Scientist: The target is an HPr domain-containing protein from Planctomycetota.

Target sequence: MAGSEPKVTRTVVVNNCEGVHARAATLIAELVRRFDSRVKLANHSDRVEGTDVLQILSLGAAQGEELVIEATGHDAEKVLEALARLFADSFAEN

Starting minibinder: SSSDEDIRILKLIVERFEKAIDEGDEETAKKALRAFQNVLKDFKKKNSDDNDDLIKFLKKIFKKLKKRFEKKFGKKKKKKDDD

Folding the sequences together gives this model.
């Protein structure tokens, strides 16, 4: 299997008032690790590995900002849907 | 508390930064600086009235990390020196 796997993307919005802070970044990374797909998160300026808490924090995503989630792999749509729910649930905060 | 979690994460970021410096990994070191700044910004908002001395201490740490980054990678040095 030498060809590229399909890359799927989804835009999410940061809804929680504190943004993607330490706990949120940890939850994202833990969720992504449950899937086989490679996941990246991107803002206007940068793209980071979805399994890396430090890189996620480097994005500085604040309330109201959009992130693009990119996933490649056989369960890419599943991980994107799981992440969309995590963002929509505001990382289970309040 | 979420403030305790922020402090724990800041310590981990410093550890990752130091490893990146030792390995010459400029991109990871740069992202560590940004992560530190972002977490410190959030920490300041949560603790603006209660922890001025700690915030000043963390700002000094950030400045030290920036200086180490510039010393190791040279923000304005010419790239041609390596060639």
């Amino acid at each position: 299997m030498a060809g590229s796997e399909p890359k799927v993307t989804r835009t999410v919005v940061v809804n929680n008032c504190e943004g993607v802070h330490a706990r949120a970044a940890t939850l994202i990374a833990e969720l992504v690790r449950r899937f086989d797909s490679r996941v990246k998160l991107a803002n206007h300026s940068d793209r980071v590995e979805g399994t890396d808490v430090l890189q996620i924090l480097s994005l500085g995503a604040a309330q109201g900002e959009e992130l693009v989630i990119e996933a490649t792999g056989h369960d890419a749509e599943k991980v994107l849907e799981a992440l969309a729910r995590l963002f929509a649930d505001s990382f289970a905060e309040n | 508390s979420s403030s305790d979690e922020d402090i724990r994460i800041l310590k981990l970021i410093v550890e990752r930064f130091e490893k990146a410096i030792d390995e010459g990994d400029e991109e990871t070191a740069k992202k560590a600086l940004r992560a530190f700044q972002n977490v410190l910004k959030d920490f300041k908002k949560k603790n603006s009235d209660d922890n001025d001395d700690l915030i000043k201490f963390l700002k000094k740490i950030f400045k030290k990390l920036k200086k180490r980054f510039e010393k190791k990678f040279g923000k304005k040095k010419k790239k041609k020196d390596d060639d």

All structures and outcomes here are computed, not measured.

The first round changes the binder's K to N at position 31 and N to T at position 38. What happens?

Colleague: The pair is predicted to be very harmful, so the starting design remains the parent sequence, the best so far. In the binder's second helix, K31 rests against target Q55 and S58, whereas the shorter N31 reaches only S58. T38 keeps N38's hydrogen bond to the backbone of target L57. Lost reach at 31 may contribute, but neither swap is isolated.

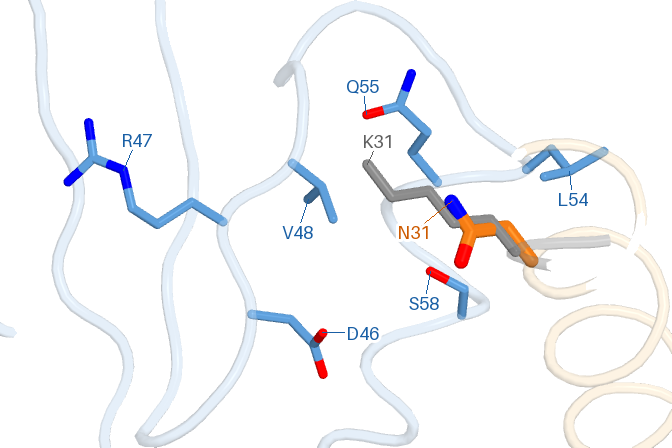
K to N at position 31 near target Q55 and S58, with the old side chain gray, the new one orange and target residues blue. Only one of the repeated predictions is pictured each time, with dashes for its possible hydrogen bonds; only those that persist from model to model count as bonds in the text.

Scientist: What about I to M at position 13 and K to W at position 31?

Colleague: These are also predicted to be very harmful. In the parent sequence, first-helix I13 lies against target L54, and K31 against target Q55 and S58. The variant cannot be placed reliably, so its contacts offer no explanation.

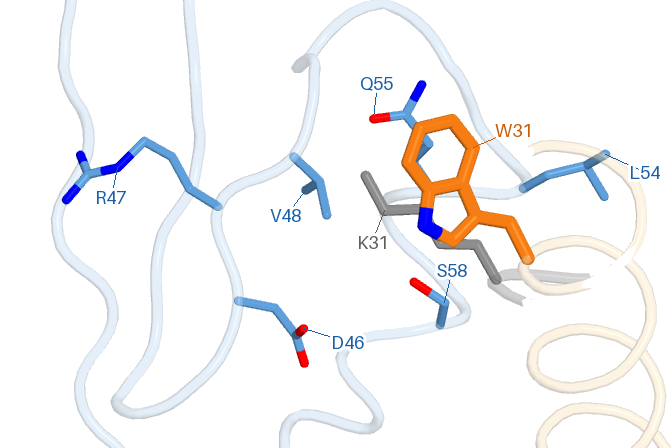
K to W at position 31, near target D46, Q55 and S58.

Scientist: And R to P at position 34 with A to V at position 35?

Colleague: The prediction is harmful. Binder R34's salt bridge to target D46 and contact with S58 disappear. V35 still meets target L54, L57 and S58, but binder N38 and V39 lose hold of L57. Proline may distort the second helix, or valine may crowd it.

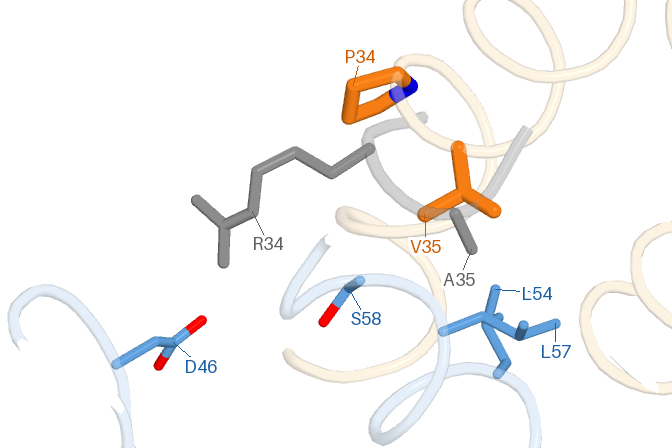
R to P at position 34 and A to V at position 35, with target D46, L54, L57 and S58.

Scientist: How do R to S at position 16 and R to G at position 34 fare?

Colleague: They are predicted to be very harmful, with no dependable bound arrangement. Binder R16, in the first helix, pairs with target D52, as R34 does with target D46. Removing their positive charges plausibly leaves those acids without partners.

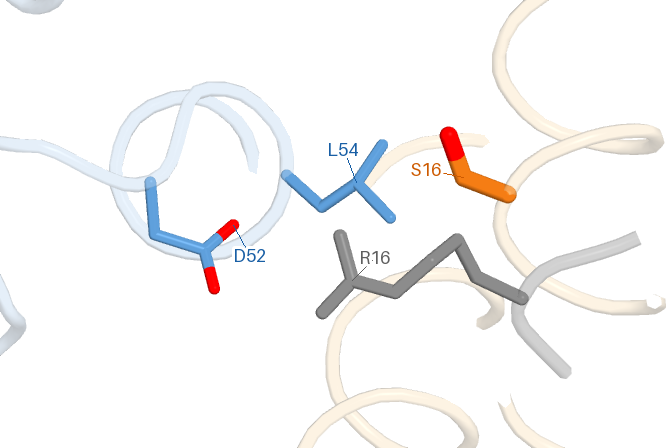
R to S at position 16, with target D52 and L54.

Scientist: Next is R to Q at position 16 with A to K at position 35.

Colleague: That is predicted to be very harmful, and the binder's placement is uncertain. Glutamine cannot replace the salt bridge to target D52, and lysine would put a long, charged chain where alanine nestles against target L54 and L57. Either could be responsible.

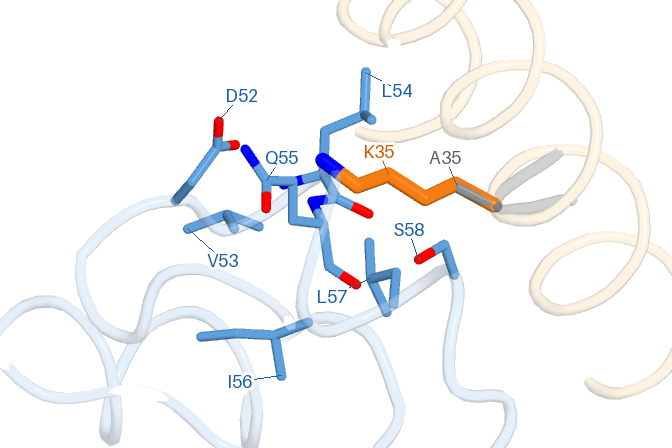
A to K at position 35, overlaid on the parent sequence's pose near target L54, L57 and S58.

Scientist: What of K to R at both positions 31 and 46?

Colleague: This round is predicted to be helpful, and both swaps enter the parent sequence. R31 retains lysine's contacts and adds a salt bridge to target D46, plus hydrogen bonds to target Q55 and the R47 backbone. Arginine's broad guanidinium group suits such a cluster of acceptors. Farther along the second helix, R46 pairs with target E18, where K46 has no lasting contact.

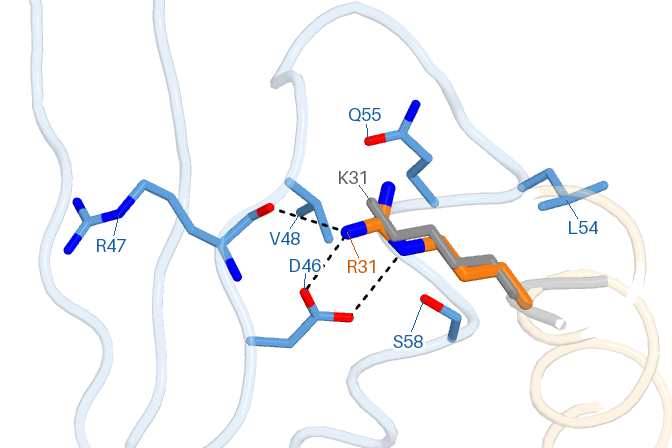
K to R at position 31, with target D46, R47, Q55 and S58.

Scientist: Then E to L at position 5 and T to E at position 28?

Colleague: Together they are predicted to be helpful, and both carry forward. In the first helix, L5 gives up glutamate's hydrogen bond to target T26 but covers target A22 as well as R23. Binder A35 also regains contact with target L54. This nonpolar packing may outweigh the apparent costs: position 28 goes from grazing L54 to holding a negative charge near target D52, and binder R46 loses its salt bridge.

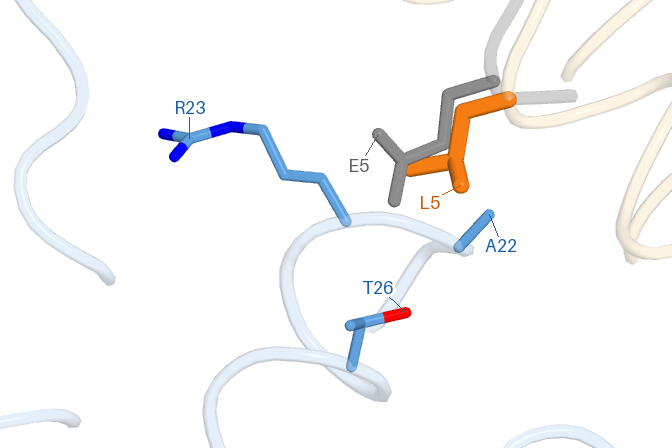
E to L at position 5, with target A22, R23 and T26.

Scientist: What comes of S to P at position 48 and R to D at position 68?

Colleague: They are predicted to be harmless, changing little, so the parent sequence stays. These positions, in a binder loop and the third helix, make no sustained target contact before or after.

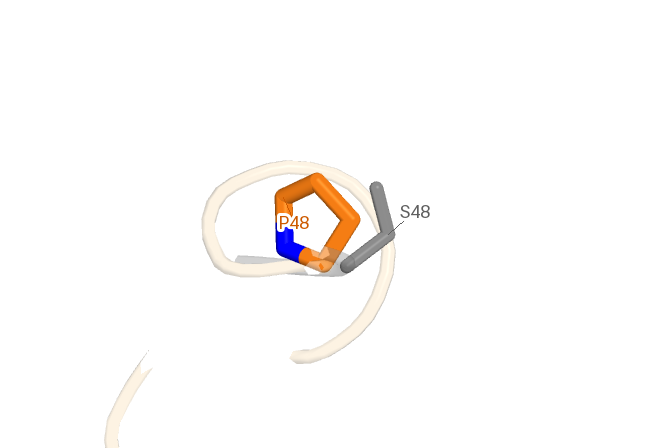
S to P at position 48, with no target residue close enough to draw.

Scientist: And I to F at position 9 with I to E at position 13?

Colleague: Very harmful, by prediction. Binder I9 lightly touches target A22, T26, V53 and L57, while I13 meets target L54. Extra bulk or charge may suit this largely nonpolar surface poorly, though there is no trustworthy pose to confirm it.

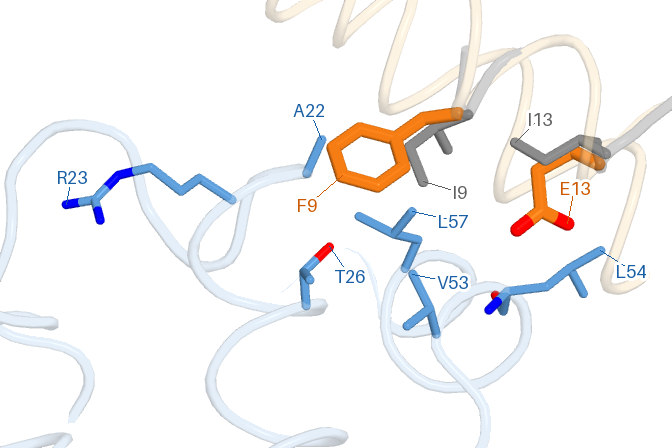
I to F at position 9 and I to E at position 13, overlaid on the parent sequence's pose near target A22, T26, V53, L54 and L57.

Scientist: How about L to D at position 5 and E to W at position 27?

Colleague: The combination is predicted to be harmful. D5 loses leucine's packing against target A22 and R23. In the second helix, W27 removes a negative charge near target D46 but only brushes it. The lost packing may cost more than that relief gains.

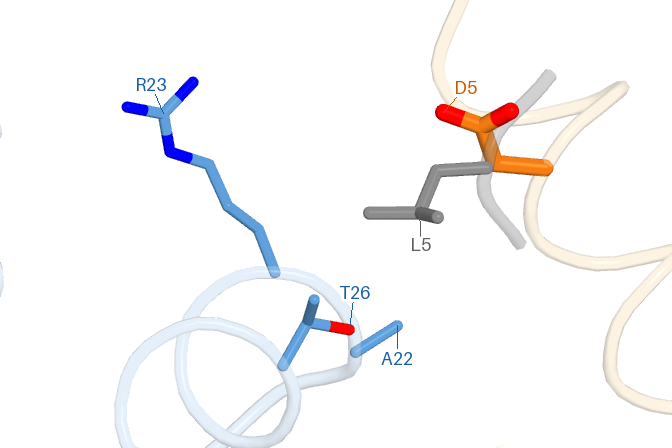
L to D at position 5, with target A22, R23 and T26.

Scientist: Suppose the swaps are R to K at position 31 and R to V at position 34.

Colleague: They are predicted to be harmful. Both positions still touch target S58, but neither forms its salt bridge to target D46, and the hydrogen bond to the target's R47 backbone goes too. Packing alone seems a poor substitute.

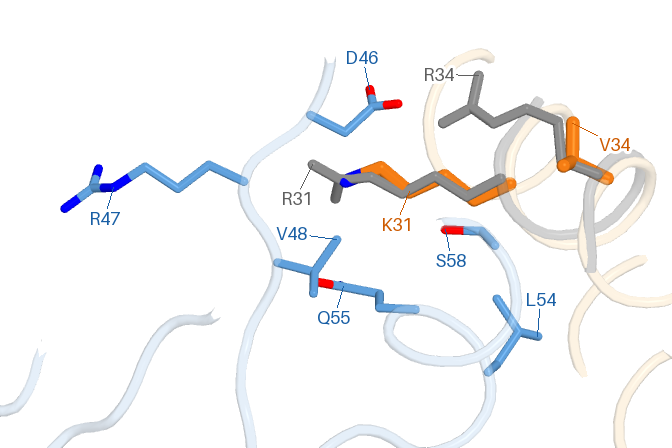
R to K at position 31 and R to V at position 34, with target D46, R47, Q55 and S58.

Scientist: What about I to A at position 13 and E to A at position 23?

Colleague: These are predicted to be helpful and join the parent sequence. A13 only skims target L54, where isoleucine packs against it, and position 23 has no steady contact either way. Binder E28 gains a hydrogen bond to target Q55, but the contacts explain little. Alanine may stabilize the first helix, where both swaps sit.

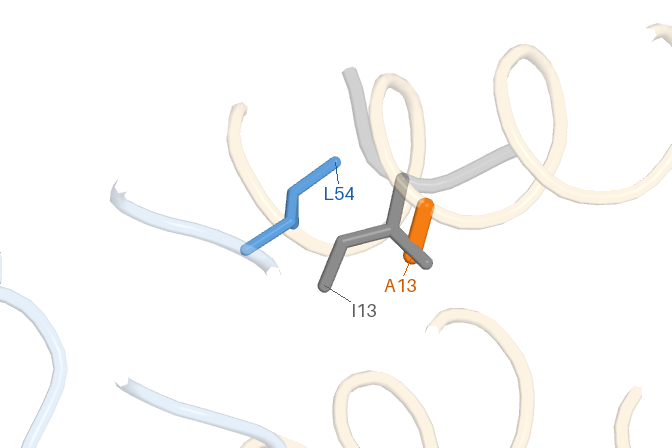
I to A at position 13, beside target L54.

Scientist: And S to D at position 2 with D to N at position 42?

Colleague: The prediction is harmless, with no real gain, so neither is kept. Unlike serine, D2 forms a salt bridge with target R23, perhaps too exposed to matter. In the second helix, N42 grazes target E18 and H21 just as aspartate does.

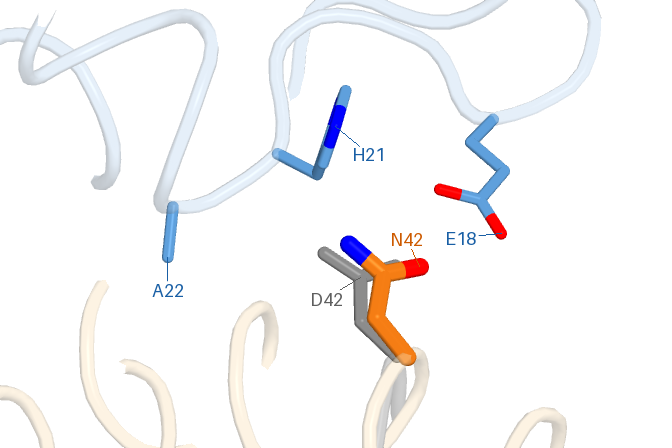
D to N at position 42, with target E18, H21 and A22.

Scientist: What follows from R to E at position 16 and R to K at position 31?

Colleague: A very harmful effect is predicted. E16 still leans on target L54, but replaces the salt bridge to target D52 with a charge that could repel it. K31 keeps the hydrogen bond to the target's R47 backbone this time, yet loses the bridge to D46.

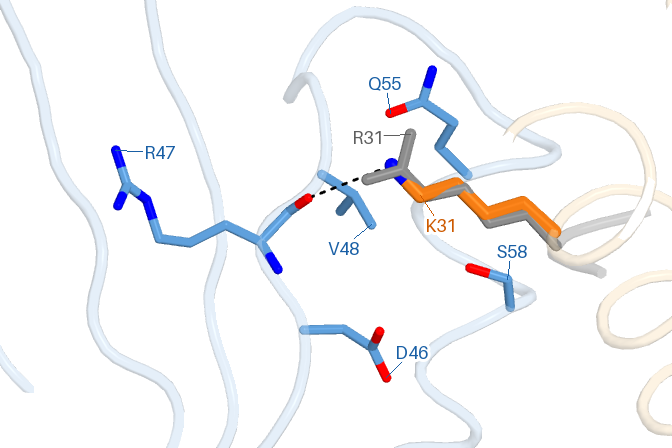
R to K at position 31, with target D46, R47, V48, Q55 and S58.

Scientist: Then D to E at position 6 and A to I at position 35?

Colleague: This pair is predicted to be very harmful, leaving no credible pose. Binder D6 hardly reaches target A22, whereas A35 sits against target L54, L57 and S58, so crowding by isoleucine is the likelier cause.

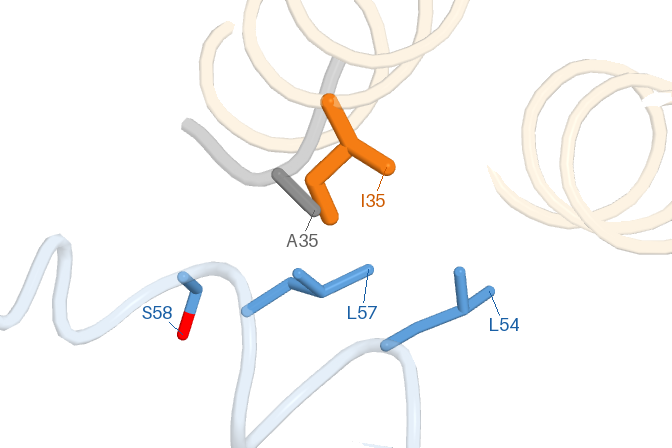
A to I at position 35, with target L54, L57 and S58.

Scientist: How does S to D at position 2 do with D to K at position 50?

Colleague: It is predicted to be harmless but no better, and the parent sequence stands. D2 again pairs with target R23 without evident benefit, while loop position 50 stays out of steady contact.

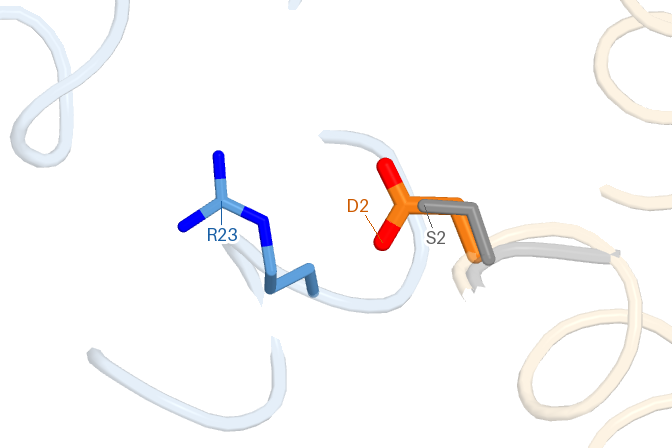
S to D at position 2, beside target R23.

Scientist: And L to M at position 5 with A to I at position 35?

Colleague: That round is predicted to be very harmful. Without a reliable pose, it is unclear whether M5 can replace leucine against target A22 and R23. Binder I35 now fares badly with different companion swaps, which strengthens the case for crowding.

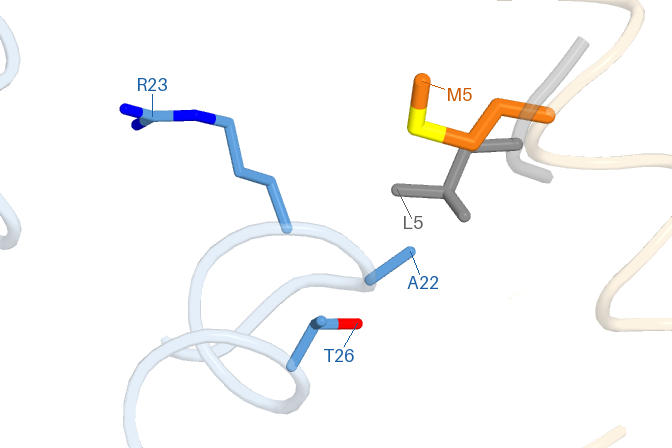
L to M at position 5, overlaid on the parent sequence's pose near target A22, R23 and T26.

Scientist: What about R to Y at position 16 and A to G at position 35?

Colleague: They are predicted to be very harmful. Y16 keeps contact with target L54 but loses the salt bridge to D52. G35 scarcely reaches target L54, L57 and S58, and glycine may also loosen the helix.

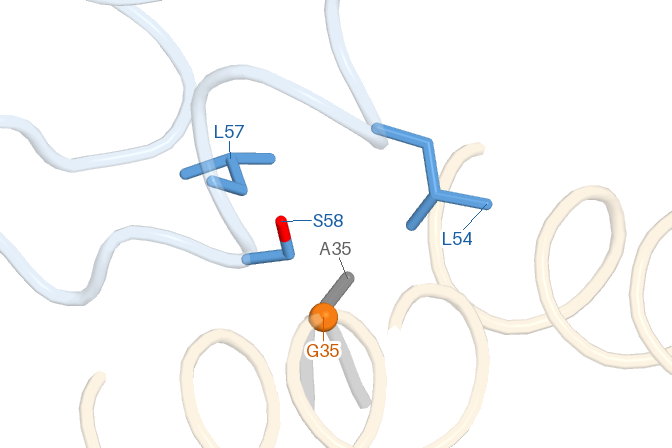
A to G at position 35, with target L54, L57 and S58.

Scientist: Which design comes out best?

Colleague: The one carrying L5, A13, A23, E28, R31 and R46, which is predicted to be far better than the start.

Final sequence: SSSDLDIRILKLAVERFEKAIDAGDEEEAKRALRAFQNVLKDFKKRNSDDNDDLIKFLKKIFKKLKKRFEKKFGKKKKKKDDD

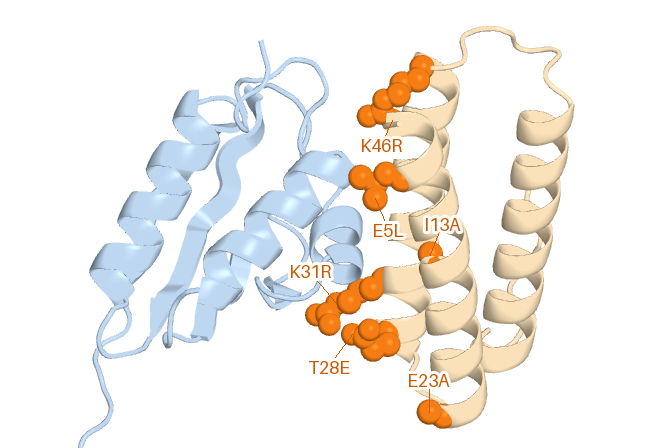
The final complex, with the target pale blue, the binder pale orange and side chains that differ from the start as orange spheres.

Scientist: What does this target want from a binder?

Colleague: The predictions favor a close fit over target L54 and L57, flanked by positive charges. Binder A35 seems the right size there, with nonpolar I9 and V39 against L57 and N38 hydrogen-bonding to its backbone. They favor arginine at 16 for target D52, arginine at 31 for target D46 and the R47 backbone, and leucine at 5 for target A22 and R23. Binder R34 and R46 can pair with target D46 and E18, though those bridges come and go. Position 13 can be small.

The predictions argue against larger residues or glycine at 35, replacing the arginines at 16, 31 or 34, and an acid at 5. Since every swap comes paired with another, each of these preferences remains an inference.